A tyrosine in a proline-rich loop stood out in the binding site on muramidase (phage lambda lysozyme) from Betaproteobacteria. The site was built mostly from loops and also held several arginines and a helical glutamate. Variants of an 85-residue minibinder against it were each compared with the best design up to that point, called the reference. All structures and binding outcomes described here were predicted, and none rested on an experimental measurement.

Target sequence: MNLRMKNRLAENAALLAHPNVAAFMKAIAVAEGGGYDFKYGALKGRREDRWRFTDTSTHPGPGIDGKTTAAGMYQITRPTWQHHGGKLGLTDFSPHTQDLIAVEILRSIGVIELVKAGDIAGAMPRAARTWAALPMGPGLCNRYPPQRYVPYNEFVSAYTAAGGQLLA

Starting binder sequence: MIRKLLSRESEDSDDDGERPLRRKVTLVFDEETGTFIFGESASPPAGSGRAEELTREEAAEFVREALASSPGWELLRENARRYLS

Modelled complex:
């Protein structure tokens, strides 16, 4: 792992400690119905769910439909994991790696400073391109109708419940 | 066994037309658990996906709404008849 990768990884780890970043990521996870050991199709609360994975040495691959690879707490696809994980020198899919990649995604779509500042309405148009369950902003639907989504007020409630502060 | 009921794959671009997004929506029935599972994903550039359990009534309504909204849906008619009726 070169110095640039080590520095980027350390920056993302520090961002995980920021309360607004942590809260925003929690709200995404709630909206997506994610879990650290979920393949696509896993359901929260299902005790013996065959769509959970145990091997975190790599991305788990396709889920219930045999094709879709969204996985983990933030429902990260295998191509996204390969791309953004590669920028960090990461090849596993542990919970910590999932968190680091989610931060990298927020950085890559240009919303990390908005999230740190608590400008959630400003962050949503770009975040909603990445996570289909997210609204595009206050009073707006998601980017991919007729897909189901979490209304903005519910997203913000999850964000503040997780300790996030809104921009005054 | 996973029985597909309804699916659609489409390619969208953002409002500026700069980035194609492949969208996938599926509805399946899981014979082992007796549950209907709705799933949706979007990829690339980043990618995302979610799944949700539906009641039989919710699944039936989704099929009717989907077929009324667009000709691009693939309906697996025998499975839909067997599991949604």
């Amino acid at each position: 792992m070169n110095l640039r990768m080590k520095n980027r990884l350390a920056e993302n780890a520090a961002l995980l400690a920021h309360p607004n970043v942590a809260a925003f990521m929690k709200a995404i996870a709630v909206a997506e119905g994610g879990g650290y050991d979920f393949k696509y199709g896993a359901l929260k609360g299902r005790r013996e769910d065959r769509w959970r994975f145990t091997d975190t040495s790599t991305h788990p691959g396709p889920g219930i439909d045999g094709k879709t690879t969204a996985a983990g707490m933030y429902q990260i696809t295998r191509p996204t994991w390969q791309h953004h994980g590669g920028k960090l020198g990461l090849t596993d899919f542990s919970p910590h790696t999932q968190d680091l990649i989610a931060v990298e995604i927020l950085r890559s779509i240009g919303v990390i400073e908005l999230v740190k500042a608590g400008d959630i309405a400003g962050a949503m148009p770009r975040a909603a391109r990445t996570w289909a369950a997210l609204p595009m902003g206050p009073g707006l639907c998601n980017r991919y109708p007729p897909q189901r989504y979490v209304p903005y007020n519910e997203f913000v409630s999850a964000y503040t419940a997780a300790g996030g502060q809104l921009l005054a | 066994m996973i029985r597909k009921l309804l699916s659609r794959e489409s390619e969208d671009s953002d409002d500026d037309g700069e980035r194609p997004l492949r969208r996938k929506v599926t509805l399946v029935f899981d014979e082992e658990t007796g549950t209907f599972i709705f799933g949706e994903s979007a990829s690339p550039p980043a990618g995302s996906g979610r799944a949700e359990e539906l009641t039989r009534e919710e699944a039936a309504e989704f099929v009717r709404e989907a077929l009324a909204s667009s000709p691009g849906w693939e309906l697996l008619r025998e499975n839909a008849r067997r599991y949604l009726s």

The starting binder served as the first reference. Replacements always refer to the binder, which matters because both chains had a Glu32 and an Arg50.

The first candidate, Arg50Thr, replaced a fourth-strand arginine that lay against target Glu32 and Ala133. Predicted affinity was lower, and the binder could not be placed on the target with confidence. Threonine probably lacked the reach and positive charge that suited arginine to a position beside the glutamate.

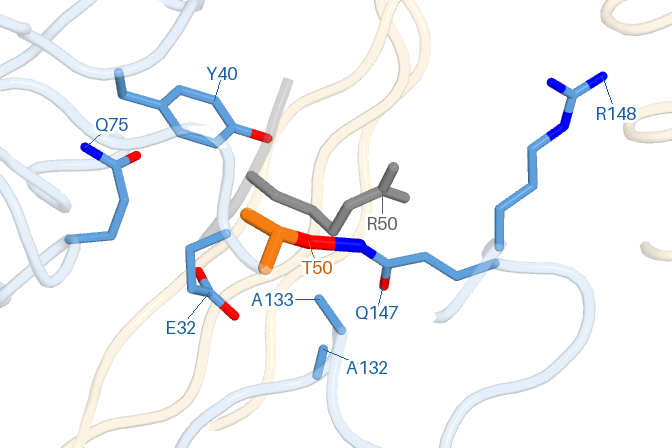
Arg50Thr is shown with the old side chain in gray, the new one in orange and target residues, including Glu32, Ala133 and Arg148, in blue. The close-ups each come from a single predicted structure, whose polar contacts are dashed; the text goes by what most predictions agree on, which may be fewer bonds.

Ser13Asp altered a loop serine that had no consistent contact with the target. This candidate was predicted to bind more weakly. No reliable complex emerged, and the contacts did not explain the loss, although extra negative charge may have disturbed an already acidic binder loop.

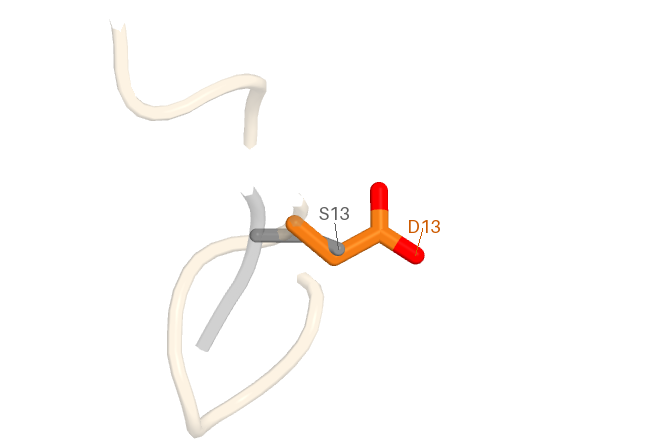
Ser13Asp is shown superimposed on the reference pose, with no target residue near enough to draw.

Gly39Tyr/Ala51Ser changed a third-strand glycine that grazed target Tyr40 and a fourth-strand alanine that rested on target Gly41. The pair lowered predicted affinity and left the binding mode uncertain. Either the rigid aromatic ring or the polar serine may have fitted poorly against this target loop, but their effects could not be separated.

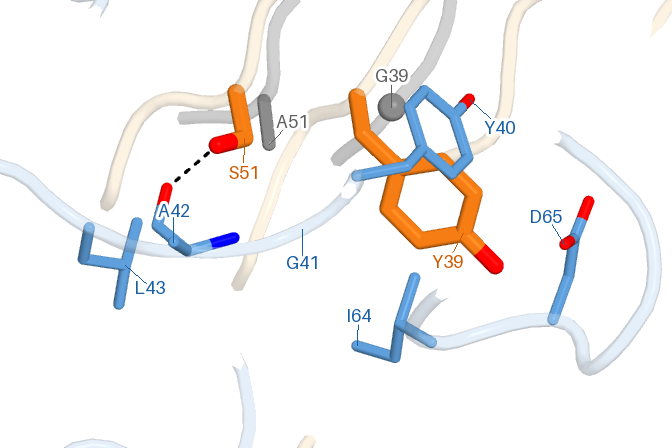
Gly39Tyr/Ala51Ser is shown near target Tyr40, Gly41, Leu43 and Ile64.

Ser48Arg replaced a loop serine that hydrogen-bonded to target Glu32 and to the backbone of target Thr130 and Ala132, while touching Trp131 between them. Weaker binding was predicted, with no dependable placement of the binder. Although arginine can pair with glutamate, it was probably too long for a niche where a small residue met several polar partners at close range.

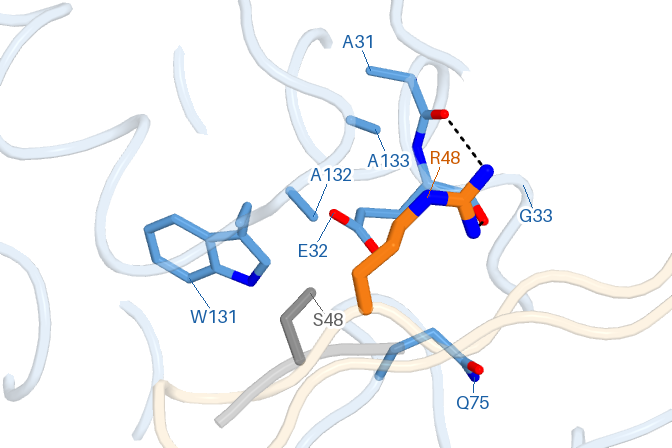
Ser48Arg is shown among target Glu32, Gln75, Trp131 and Ala132.

In Asp12Arg, the original first-strand aspartate only brushed target Tyr144. Predicted affinity was higher, and the candidate became the reference. The arginine hydrogen-bonded to the backbone of target Arg143, which apparently outweighed the proximity of their positive charges. Elsewhere, binder Ile37 gained contact with target Leu43, while binder Arg50 lost its contact with target Ala133.

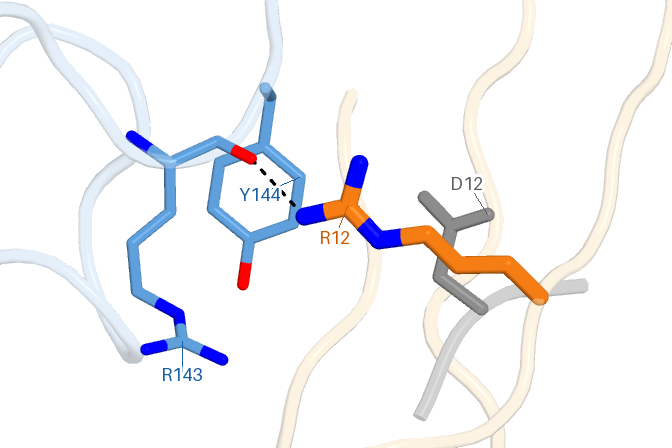
Asp12Arg is shown beside target Arg143 and Tyr144.

Leu21Ala/Gly47Ala shortened a second-strand leucine lying on target Tyr144 and added a methyl group to a loop glycine that skimmed target Gln75, Thr77, Thr130 and Trp131. The candidate was predicted to bind more weakly, and its position on the target was unresolved. Lost hydrophobic contact, a more crowded or less flexible loop, or both could have been responsible.

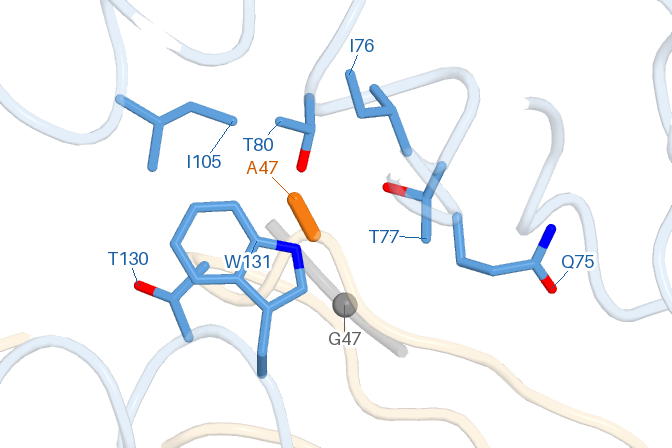
Gly47Ala is shown with target Gln75, Thr77, Thr130 and Trp131.

Arg50Gly removed a side chain that, in the current reference, lay against target Arg148 despite their like charges. Predicted affinity fell, and no trustworthy pose was obtained. As with threonine, the loss of a long side chain reaching into the site was a plausible cause, and glycine may also have loosened the strand.

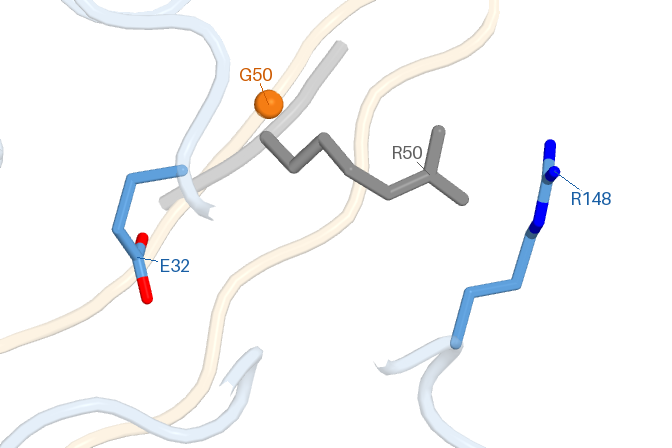
Arg50Gly is shown near target Glu32 and Arg148.

Ala46Ser modified a loop alanine whose backbone hydrogen-bonded to target Thr77 and Thr80 and which nestled against target Ile105 and Thr130. The prediction was for weaker binding, without a well-defined complex. A hydroxyl may have been costly to bury in a snug, partly nonpolar spot that accommodated a methyl group.

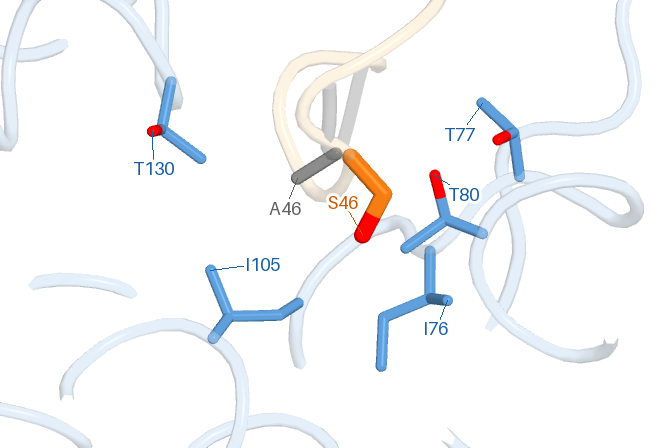
Ala46Ser is shown among target Thr77, Thr80, Ile105 and Thr130.

Arg23Ser/Thr35Arg changed two strands. On the second, binder Arg23 touched target Pro146 and hydrogen-bonded to target Gln147; on the third, binder Thr35 scarcely reached target Arg46. Predicted affinity was much higher, and both replacements were carried forward. Ser23 stayed against target Gln147, and Arg35 lay against target Arg46 despite the shared charge. Binder Arg8, Arg12 and Leu21 gained contacts with target Pro146, Pro145 and Arg143, respectively. The smaller serine may have let this target loop settle closer, although neither replacement could be credited alone.

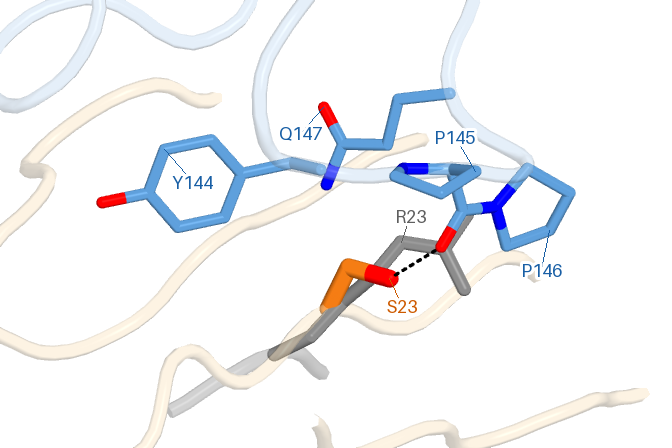
Arg23Ser is shown against target Tyr144, Pro145, Pro146 and Gln147.

Arg50Tyr/Glu52Trp put two aromatic residues on the fourth strand. The arginine had contacted target Glu32 and Ala133 and hydrogen-bonded to the backbone of target Arg148, with which the binder glutamate formed a salt bridge. This candidate was predicted to bind far more weakly and could not be positioned reliably. Two bulky, uncharged rings probably could not reproduce that complementary set of charges.

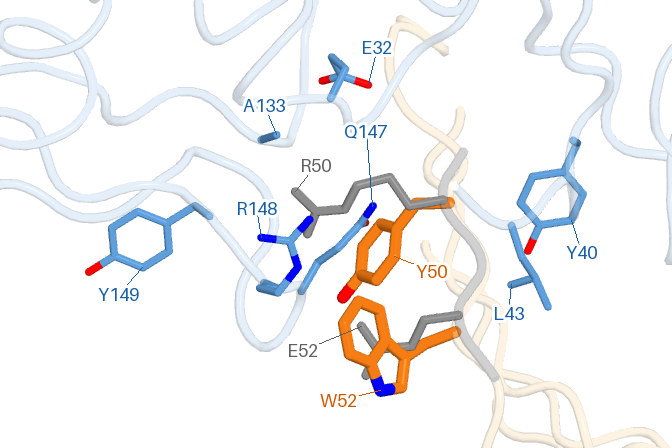
Arg50Tyr/Glu52Trp is shown with target Glu32, Leu43, Ala133 and Arg148.

Thr26Trp/Arg35His replaced a second-strand threonine at the edge of target Tyr40 and the arginine lying on target Arg46. A large drop in predicted affinity followed. Yet the tryptophan hydrogen-bonded to target Tyr40 and touched target Ile64, and the histidine hydrogen-bonded to target Arg46. Binder Arg8, Arg12 and Leu21, however, lost their recently gained contacts, suggesting that the local gains came at the expense of the fit along the proline-rich loop.

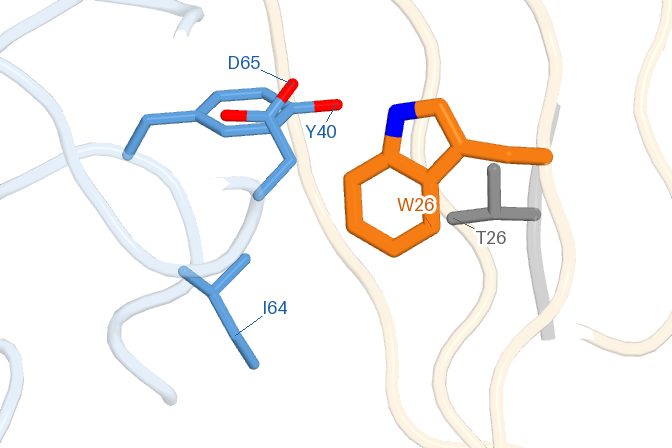
Thr26Trp is shown beside target Tyr40, Ile64 and Asp65.

Glu32Asp/Glu52Val altered two binder glutamates, one in a loop and salt-bridged to target Arg50, the other paired with target Arg148. Predicted affinity was much lower. Aspartate kept its salt bridge, whereas valine made only glancing contact with target Leu43 and Arg148, and binder Arg50 lost its hydrogen bond to the latter's backbone. Disruption around target Arg148 seemed the likelier cause, though neither replacement was tested alone.

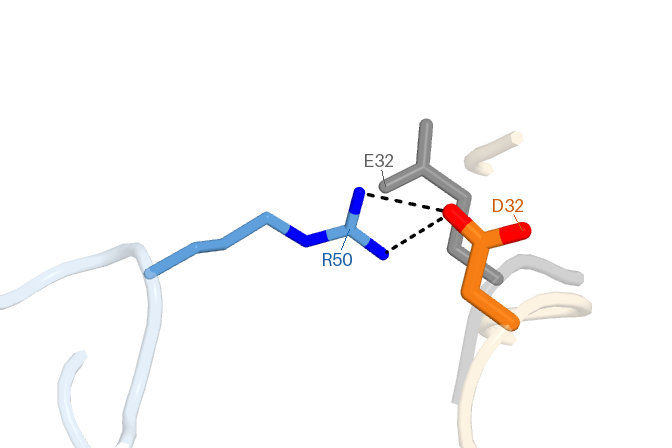
Binder Glu32Asp is shown next to target Arg50.

Gly39Leu gave a side chain to the third-strand glycine that lightly touched target Tyr40. The candidate was predicted to bind more tightly and became the reference. Leucine settled against target Tyr40 and Ile64, and binder Ser23 gained a hydrogen bond to the backbone of target Tyr144. Filling this hydrophobic patch apparently outweighed losses that included the backbone hydrogen bond from binder Glu40 to target Tyr40. Leucine may have suited the space better than the earlier tyrosine, but the accompanying Ala51Ser clouded that comparison.

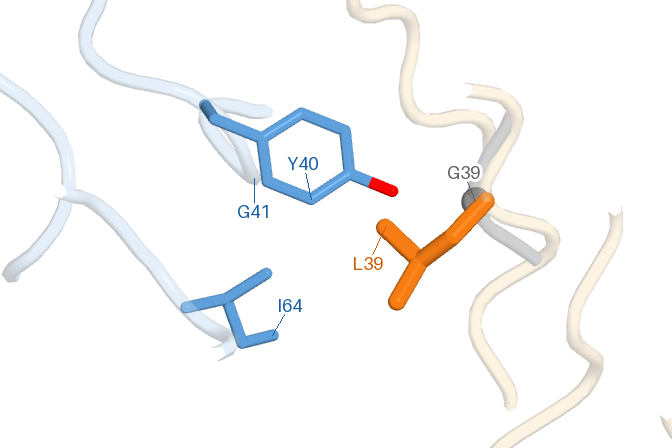
Gly39Leu is shown with target Tyr40, Gly41 and Ile64.

Ser48Arg/Arg50Ile replaced two residues that engaged target Glu32. The serine also hydrogen-bonded to the backbone of target Ala132, and the arginine to target Gln147 and the backbone of target Arg148. Far weaker binding was predicted, and no convincing arrangement of the complex emerged. In line with the earlier single replacements, the site appeared to need a small polar residue at binder position 48 and a long cationic one at 50.

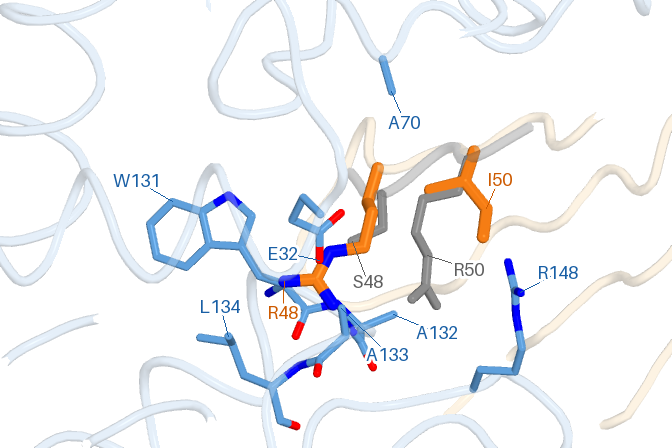
Ser48Arg/Arg50Ile is shown superimposed on the reference pose, near target Glu32, Ala132, Ala133 and Arg148.

In Ser23Leu/Glu32Asp, the outgoing serine hydrogen-bonded to target Gln147 and the backbone of target Tyr144, while the outgoing glutamate paired with target Arg50. Predicted affinity decreased. Aspartate again preserved the salt bridge, and leucine touched target Tyr144 but could not supply the hydrogen bonds. Their loss, with reduced contact along the same target loop, probably outweighed new salt bridges from binder Asp16 and Lys24 to target Arg129 and Asp65. A contribution from Glu32Asp could not be excluded.

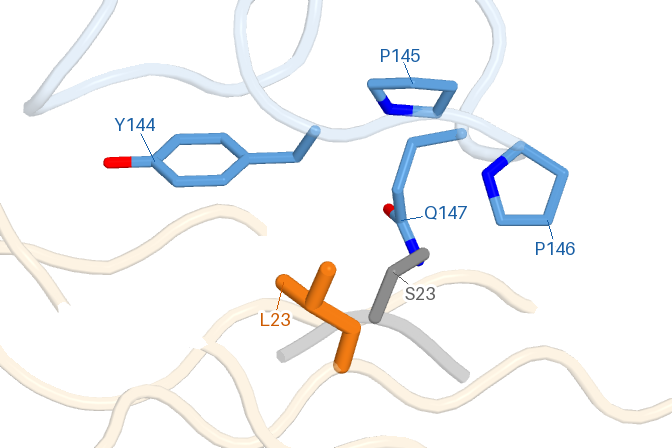
Ser23Leu is shown beside target Tyr144, Pro145, Pro146 and Gln147.

Glu40Leu replaced a third-strand glutamate that touched target Gln147 and held target Arg148 through a salt bridge and a hydrogen bond to its backbone. This candidate was predicted to bind more weakly. Leucine stayed against target Gln147, and its backbone hydrogen-bonded to target Tyr40, but the links to target Arg148 disappeared, as did the hydrogen bonds of binder Ser23. The carboxylate probably helped hold this polar network together.

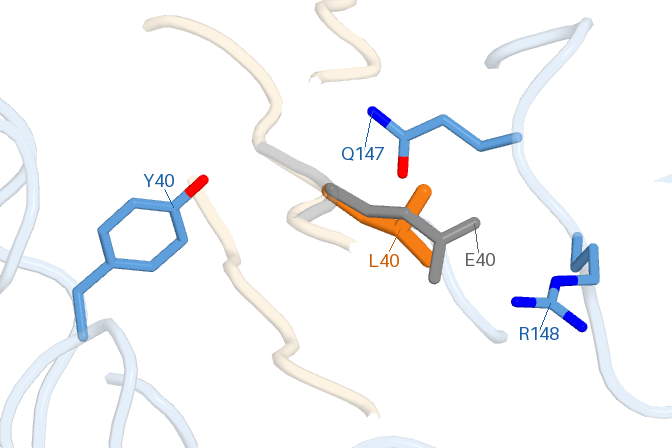
Glu40Leu is shown among target Tyr40, Gln147 and Arg148.

Trp73Ile changed a loop tryptophan in marginal contact with target Pro146. Predicted affinity was lower. Isoleucine made no persistent target contact, and binder Ser23 no longer rested against target Gln147. These small changes explained little, although the large ring may have supported the neighbouring binder structure.

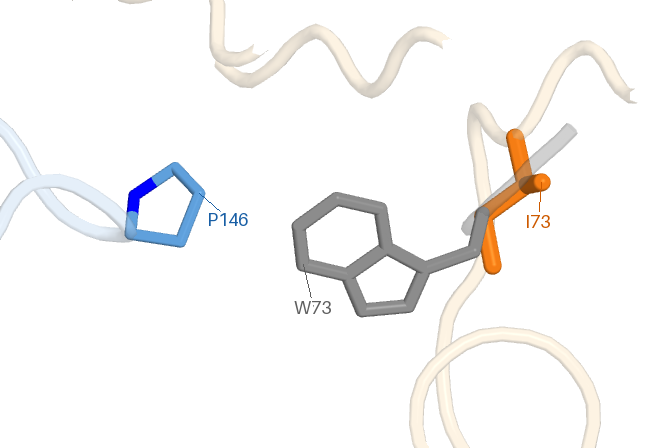
Trp73Ile is shown near target Pro146.

The best design overall carried Asp12Arg/Arg23Ser/Thr35Arg/Gly39Leu. Its interface was modelled with confidence, and its predicted affinity was much higher than that of the starting binder.

Final binder sequence: MIRKLLSRESERSDDDGERPLRSKVTLVFDEETGRFIFLESASPPAGSGRAEELTREEAAEFVREALASSPGWELLRENARRYLS

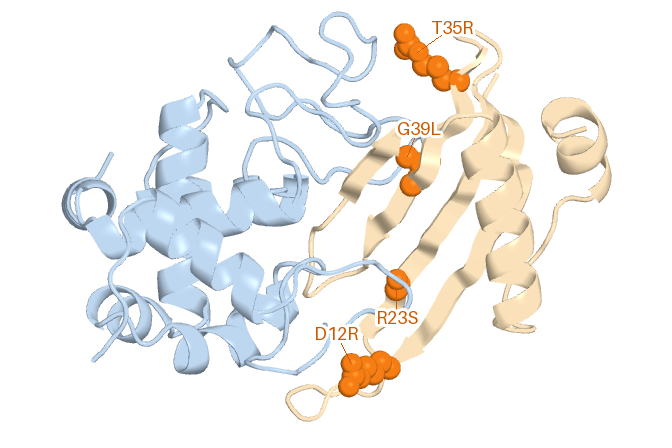
The final complex is shown with the target in pale blue, the binder in pale orange and the side chains that differ from the start as orange spheres.

Taken together, the predictions favored a binder that engaged target Glu32 while closely following the target loop from Asn142 to Arg148. At the glutamate, they favored a small hydrogen-bonding serine at binder position 48 and a long, positive arginine at 50, with glutamates at binder positions 40 and 52 to pair with target Arg148. Along the loop, the preferred binder had arginine at 12 to reach the target backbone, leucine at 21 for nonpolar contact and a small polar residue at 23. An aliphatic side chain at 39 suited target Tyr40 and Ile64, while arginine at 35, like serine at 23, was supported only as part of a pair.

The predictions disfavored enlarging the small binder loop residues at 46 and 48, and possibly 47, as well as removing the charges around target Glu32 and Arg148. They also argued against an acidic residue at binder position 13 and against exchanging binder Trp73 for isoleucine, although neither position had much direct contact. New contacts elsewhere did not raise predicted affinity when the fit along the proline-rich loop was lost.